User: The target is a bacterial protein annotated as "Pathogenicity locus": MKTPKLDLEDSEKYLLKKAGITLPEITSYAPDELCIILKTTEQRAREINALVNFQNIPSIGPKFARDLIALGYYSLNQLKDKNGAELFDAHQQFIGTKTDPCVEDQFRLVVYYANNPGSNKQWWDFTSERKAYRGGSS

The starting design is a 66-residue minibinder: DEEDEDEEDYDDATLERFFQRLLARLGPGDPARRKATPENRRRFYALVGYMGPKEAILSFAQYLAQ

Modelled complex:
């Protein structure tokens, strides 16, 4: 809901508490700042930063944030020129199985939000364009 | 972060319990309950895996109220 799920190590939790930084406040820190604060690797700091920022997006939970990172995306800026249908296809290829078509609507939503920050659109607002694209019900 | 929403894989019985929470949130007599079709149940099951159960319930309640 309002607190991101980050799977922090005990040392990372301790260092955040010592610095007086709450989990939502992590969005205020760039990866290189987090690397110093948490005494961690640049890659881990990038992952933590991405998890927090993705989970601020409507309808995006911790699993989806991790799925975006697994595809190689760490910021909304990286998604601006991407195609949600292609991201969904890559996701299914990466996990080795098909999943429900409404998950493609989540990928379409995140790309739209990257290009339209502050949007109040929801995943179901992309269902009609998905069906037209896939030939399912247009 | 000790609740069900930290898990990524749920068995069908657990997913159905979450769906029943969604229906309870809608309330008896709410017209949106008519949209609890087999297709929407499958969509909900998929969304729980990507959103966590609390967010999926909230999101799907809005979706069905359309």
């Amino acid at each position: 809901m309002k607190t991101p799920k980050l799977d922090l190590e005990d040392s990372e939790k301790y260092l955040l508490k010592k610095a007086g930084i709450t989990l939502p406040e992590i969005t205020s820190y760039a990866p290189d700042e987090l690397c110093i604060i948490l005494k961690t690797t640049e890659q881990r700091a990038r992952e933590i930063n991405a998890l927090v920022n993705f989970q601020n997006i409507p309808s995006i939970g911790p699993k989806f944030a991790r799925d975006l990172i697994a595809l190689g995306y760490y910021s909304l800026n990286q998604l601006k020129d991407k195609n949600g249908a292609e991201l969904f296809d890559a996701h299914q290829q990466f996990i080795g199985t098909k999943t429900d078509p409404c998950v493609e609507d989540q990928f379409r939503l995140v790309v739209y939000y990257a290009n339209n920050p502050g949007s109040n659109k929801q995943w179901w607002d992309f269902t009609s364009e998905r069906k037209a694209y896939r030939g399912g019900s247009s | 972060d000790e609740e069900d929403e930290d898990e990524e894989d749920y068995d069908d019985a657990t997913l159905e319990r979450f769906f029943q929470r969604l229906l309870a949130r809608l309330g008896p007599g709410d017209p949106a309950r008519r949209k609890a079709t087999p297709e929407n149940r499958r969509r909900f099951y998929a969304l729980v895996g990507y959103m966590g159960p609390k967010e999926a319930i909230l999101s799907f309640a809005q979706y069905l109220a359309q």

Where do they meet?

Model: The target's site includes helical F64, H91, C102, V103, Q106, W123 and W124, loop residues S59 and D100, and several lysines and arginines. The binder mainly presents helices 4 and 5. Every structure and outcome here is computed, and none is measured.

User: Binder L58, in helix 5, has no steady target contact. Describe the change in predicted affinity from L58D.

Model: Predicted affinity holds steady. The aspartate finds no partner either.

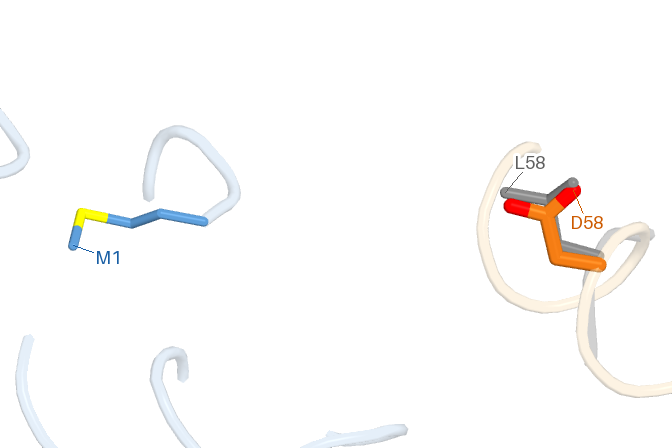
L58D near target M1, with the old side chain gray, the new one orange and target residues blue. Only one of the repeated predictions is pictured each time, with dashes for its possible hydrogen bonds; the description keeps to bonds found in a majority of the models.

User: Binder E2, in helix 1, also lacks a partner. Tighter or looser after E2L?

Model: Neither, in the prediction. Leucine makes no lasting contact, so the working design stays.

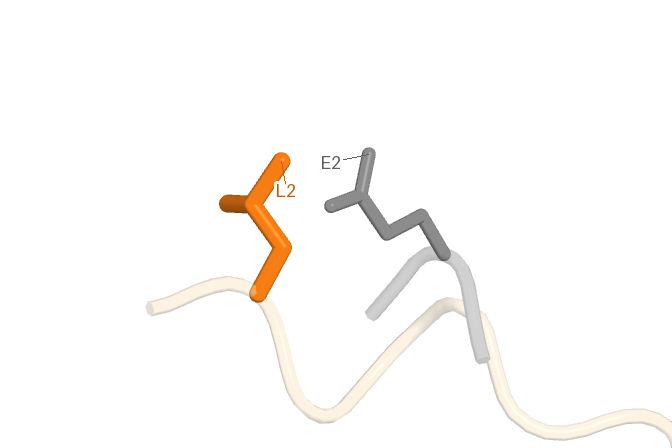
E2L, the old binder laid onto the new pose, with no target residue close enough to draw.

User: Binder Y50, in helix 4, packs against target F64, H91 and V103 and hydrogen-bonds to H91. Does the Y50F mutant bind more tightly?

Model: No, predicted binding is weaker. The ring keeps target F64 and V103, reaches Q106 and F107, and gains a backbone bond with F64, but loses H91. The hydroxyl probably anchors it there.

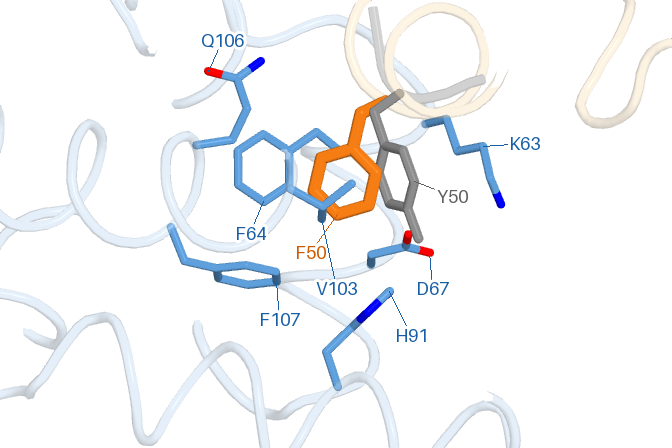
Y50F with target F64, H91, V103, Q106 and F107.

User: Binder R34, in helix 3, holds nothing on the target. Would you keep R34A or drop it?

Model: Predicted binding doesn't shift, so R34 stays. Alanine is equally uninvolved.

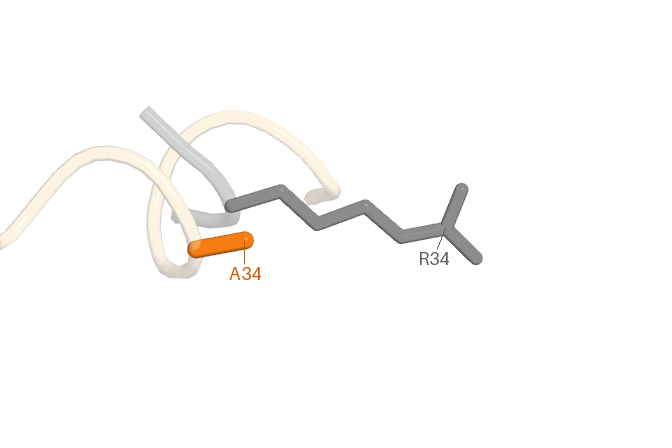
R34A, with no target residue in drawing range.

User: Binder loop residue M51 rests on target S59, and helix 5's Q62 on target W124. Can M51N+Q62H out-bind the working design?

Model: No, it is predicted to fall short. Histidine keeps W124 and asparagine hydrogen-bonds to target Q106, but the pose shifts and binder F60 leaves target W123. Either mutation could be responsible.

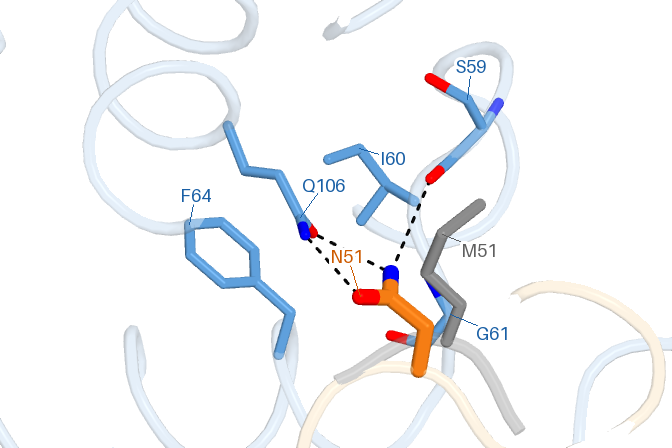
M51N with target S59, F64 and Q106.

User: Binder E8, in a loop, touches target K63 and salt-bridges R66. In helix 4, R43 contacts target C102, and L47 contacts C102, Q106 and W123. How does E8K+R43F+L47T alter recognition?

Model: Predicted recognition worsens sharply, and no reliable pose emerges. Charge reversal beside R66 and the loss of leucine's packing are plausible but unseparated causes.

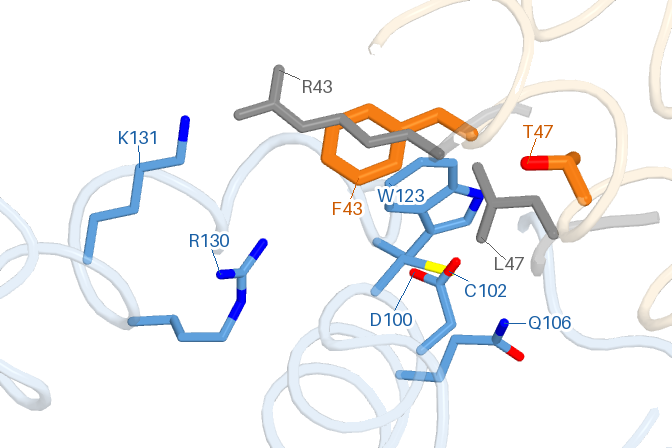
R43F and L47T with target C102, Q106 and W123.

User: Binder K35, in helix 3, has no stable contact. What does K35R do to predicted affinity?

Model: It rises, and K35R joins the working design. Arginine has no partner either. Binder L47 now touches target V103, but the contacts don't really explain the gain.

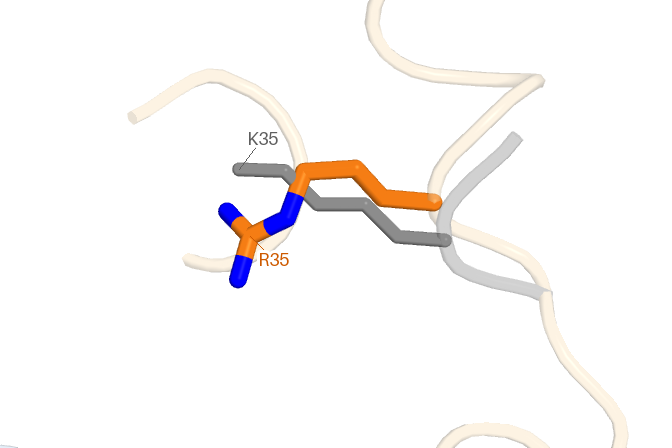
K35R, with no target residue nearby to draw.

User: Binder E8 pairs with target R66, helix 4's A46 touches target D100, and terminal Q66 touches target W124. Tighter or looser after E8W+A46V+Q66S?

Model: Looser, by prediction. Tryptophan lies against target P62, K63 and R66, valine keeps D100, and serine only grazes W124. The added packing may not repay the lost salt bridge, though the mutations aren't separated.

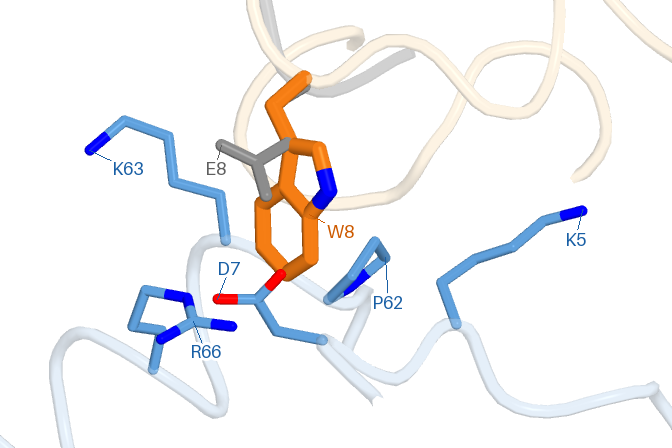
E8W with target P62, K63 and R66.

User: Binder E55, in helix 5, leans on target S59. Does E55T bind more tightly?

Model: No, predicted binding is essentially unchanged, and E55 stays. Threonine hardly reaches that serine, suggesting this contact is worth little.

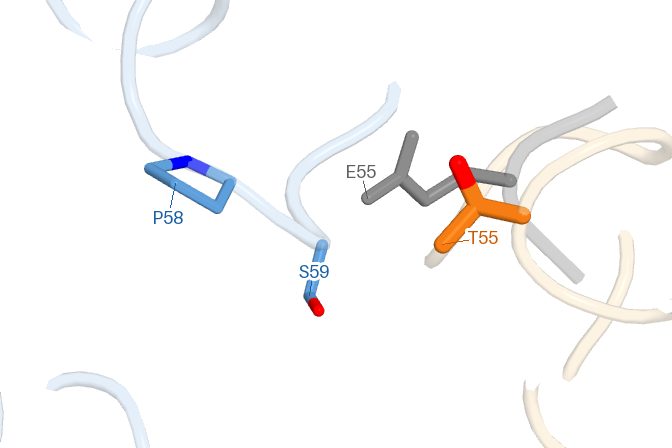
E55T with target P58 and S59.

User: Binder E8 pairs with target R66, L47 contacts target C102, V103, Q106 and W123, and Q62 touches target W124. Keep or drop E8F+L47A+Q62V?

Model: Drop it; predicted binding suffers badly, with no trustworthy pose. Alanine may leave a hollow where leucine sat, and phenylalanine cannot form the salt bridge, but the blame can't be divided.

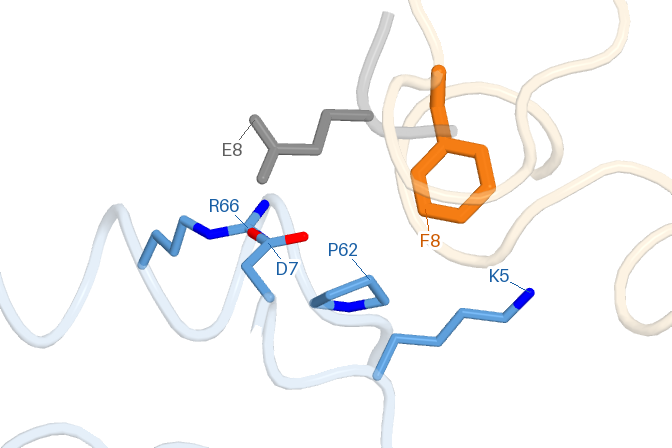
E8F with target K5, D7, P62 and R66.

User: Binder loop residue A36 has no partner, helix 4's G49 grazes target K63 and F64, and loop residue G52 grazes target G61. Can A36L+G49Q+G52T out-bind the working design?

Model: Yes, it is predicted to, and all three carry forward. Glutamine packs against K63, threonine brushes target K2, G61 and P62, and leucine has no partner. Replacing glycines may fill space and stiffen the backbone, though no mutation earns individual credit.

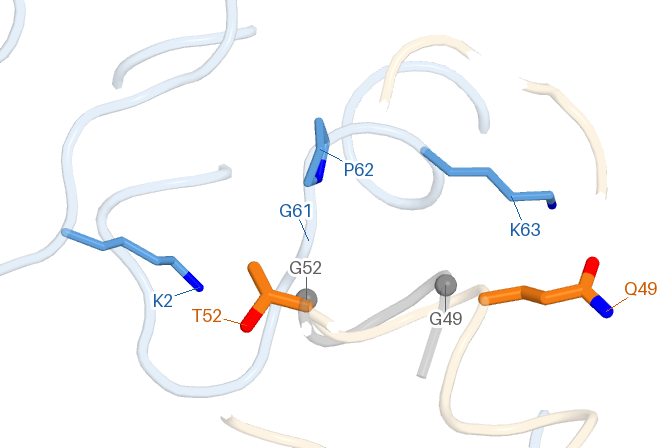
G49Q and G52T with target K2, G61, P62 and K63.

User: Binder F19, in helix 2, has no target contact, while helix 5's F60 lies against target W123. How does F19L+F60M alter recognition?

Model: Predicted recognition improves, and both are kept. Leucine has no partner and methionine only skims W123, but binder R43 now packs on that tryptophan, despite nearing target R130. Repacking may explain the gain, which belongs to the pair.

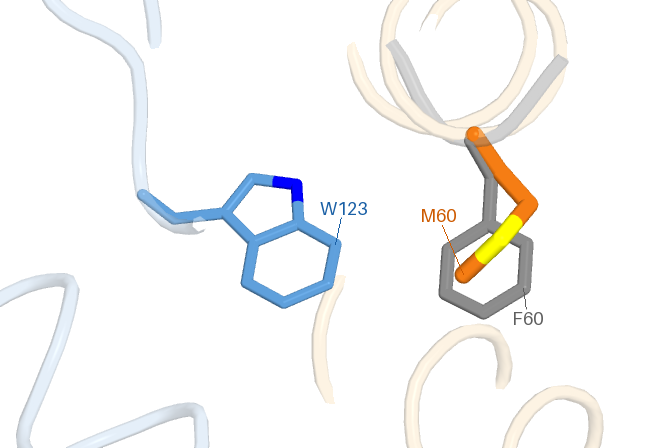
F60M with target W123.

User: Binder A65, in helix 5, has no partner. How does predicted affinity respond to A65E?

Model: It stays level, so A65 remains. Glutamate engages nothing on the target.

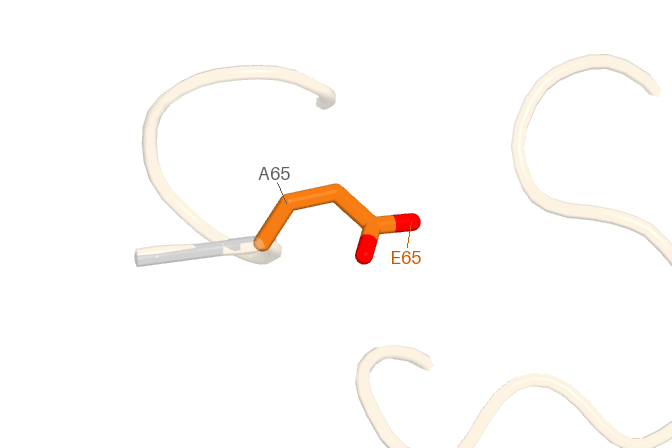
A65E, with no target residue close enough to show.

User: Binder Y50 now hydrogen-bonds to target G61, K63 and H91, amid F64 and V103. In helix 5, binder S59 hydrogen-bonds to target W123 and Q62 touches W124. Tighter or looser after Y50E+S59Y+Q62F?

Model: Far looser in the prediction, with no dependable pose. A charge among nonpolar residues and a bulky ring replacing serine are both suspects.

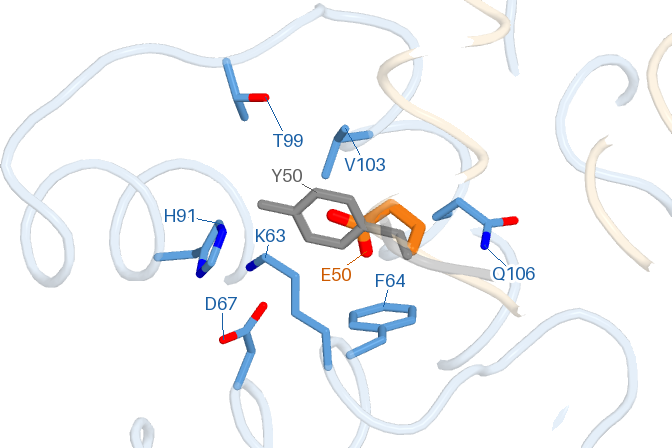
Y50E laid onto the earlier design's pose, with target K63, F64, H91 and V103.

User: Binder E8 pairs with target R66, and helix 4's R42 grazes target D100. Binder E55 now salt-bridges target K2 and hydrogen-bonds to target S59's backbone. Does E8L+R42E+E55D bind more tightly?

Model: No, predicted binding weakens. Leucine touches target K63 but loses R66, glutamate sits near acidic D100, and the shorter aspartate keeps K2 but loses the backbone bond. Each might contribute.

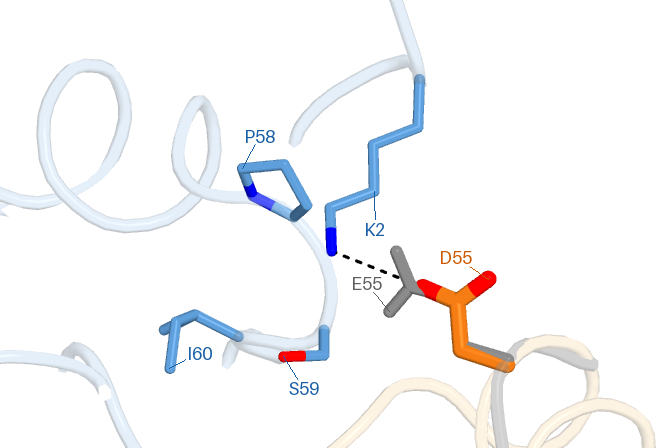
E55D with target K2, P58, S59 and I60.

User: Binder S59 hydrogen-bonds to target W123. Keep or drop S59E?

Model: Drop it; predicted binding suffers greatly. Glutamate bonds to the target's own S59 instead, while binder R43, L47 and Q49 lose target W123, Q106 and K63, respectively. A longer, charged side chain apparently cannot fit without unsettling the interface.

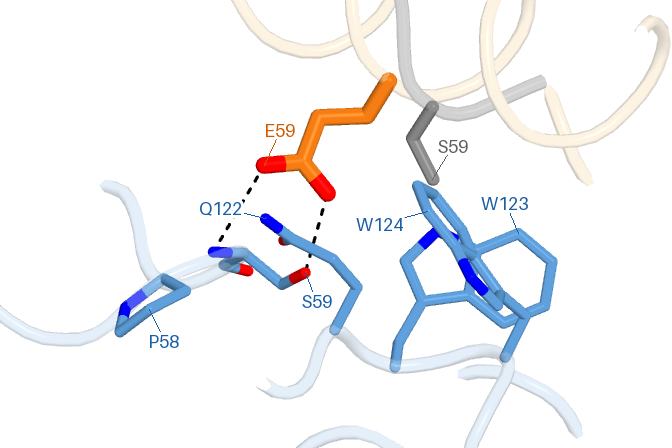
S59E with target S59, W123 and W124.

User: Binder E5, in helix 1, has no partner, R42 grazes target D100, and L47 contacts target C102, Q106 and W123. Can E5D+R42K+L47F out-bind the working design?

Model: No, it is predicted to fall far short. Phenylalanine keeps leucine's partners, the other two change little, and binder M51 loses target Q106. Crowding by the ring is possible, but the contacts don't explain so large a loss.

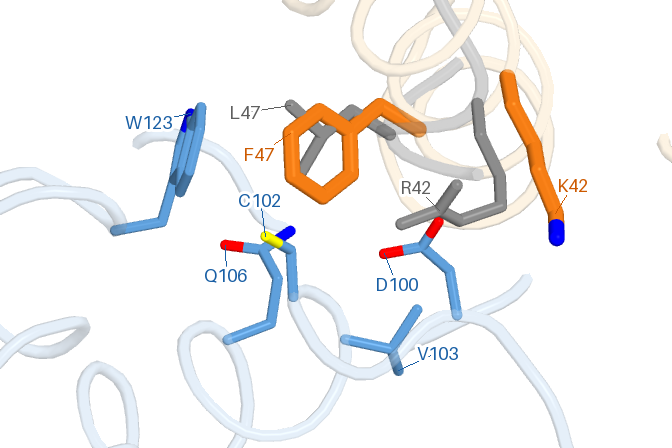
L47F and R42K with target D100, C102, Q106 and W123.

User: Binder E55 holds target K2 and the backbone of target S59. How does E55F alter recognition?

Model: Predicted recognition worsens. Phenylalanine merely brushes that serine, and losing both polar bonds is the likely cost. E55T was tolerated in a design that lacked them.

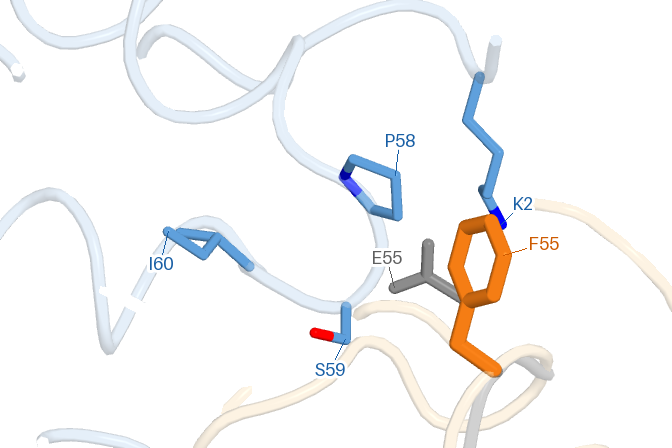
E55F with target K2, P58, S59 and I60.

User: Binder E8 contacts target K63 and R66, and Y50 contacts target G61, K63, F64, H91 and V103. What happens to predicted affinity with E8D+Y50T?

Model: It falls steeply. Aspartate loses both partners. Threonine keeps F64 and V103 and bonds to target Q106 and the K63 and F64 backbone, but misses H91. Both replacements may be too short, though their effects aren't separated.

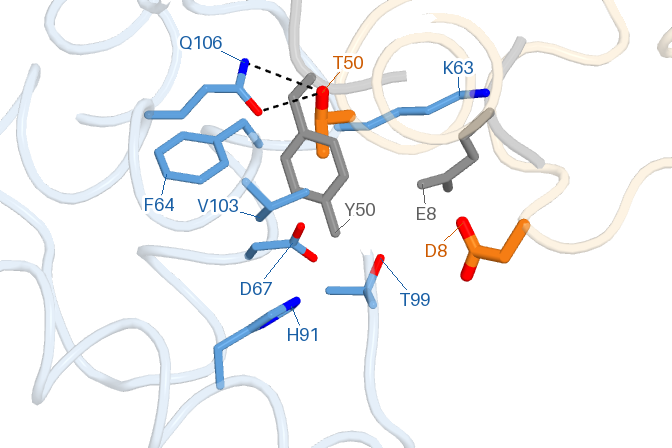
Y50T and E8D with target K63, F64, H91, V103 and Q106.

User: Which design comes out best?

Model: The one carrying F19L+K35R+A36L+G49Q+G52T+F60M, predicted to bind far better than the start, with a confidently modelled interface: DEEDEDEEDYDDATLERFLQRLLARLGPGDPARRRLTPENRRRFYALVQYMTPKEAILSMAQYLAQ

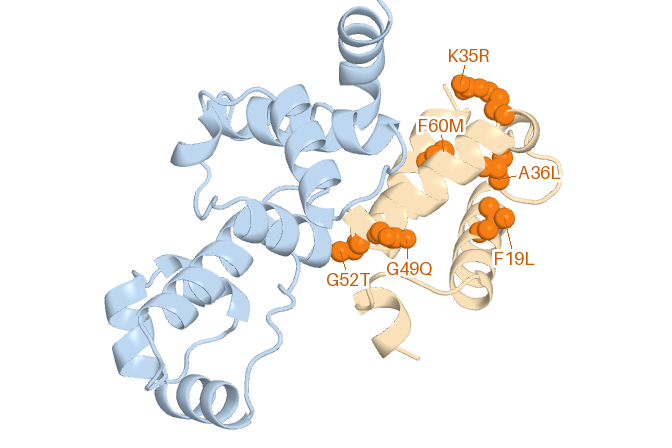
The final complex, target pale blue and binder pale orange, with side chains that differ from the start as orange spheres.

User: What does this target want from a binder?

Model: The predictions favor tyrosine at binder position 50, packing on target F64 and V103 and bonding to H91, and a small serine at 59, bonding to target W123. They also favor glutamate at 55 once it can reach target K2. Single mutations support all three.

Leucine at binder 47, against target C102, Q106 and W123, and glutamate at 8, facing target R66, look important too, though they change only alongside other mutations. Binder R43, M51, Q62, Y63 and Q66 add packing, largely on the target's two tryptophans. The predicted gains come from peripheral changes, including Q49 against target K63, that leave these residues in place.

The predictions argue against removing the hydroxyl at binder 50, putting a long acidic side chain at 59 or a ring at 55, and, less certainly, resizing 47 or giving up the salt bridge at 8.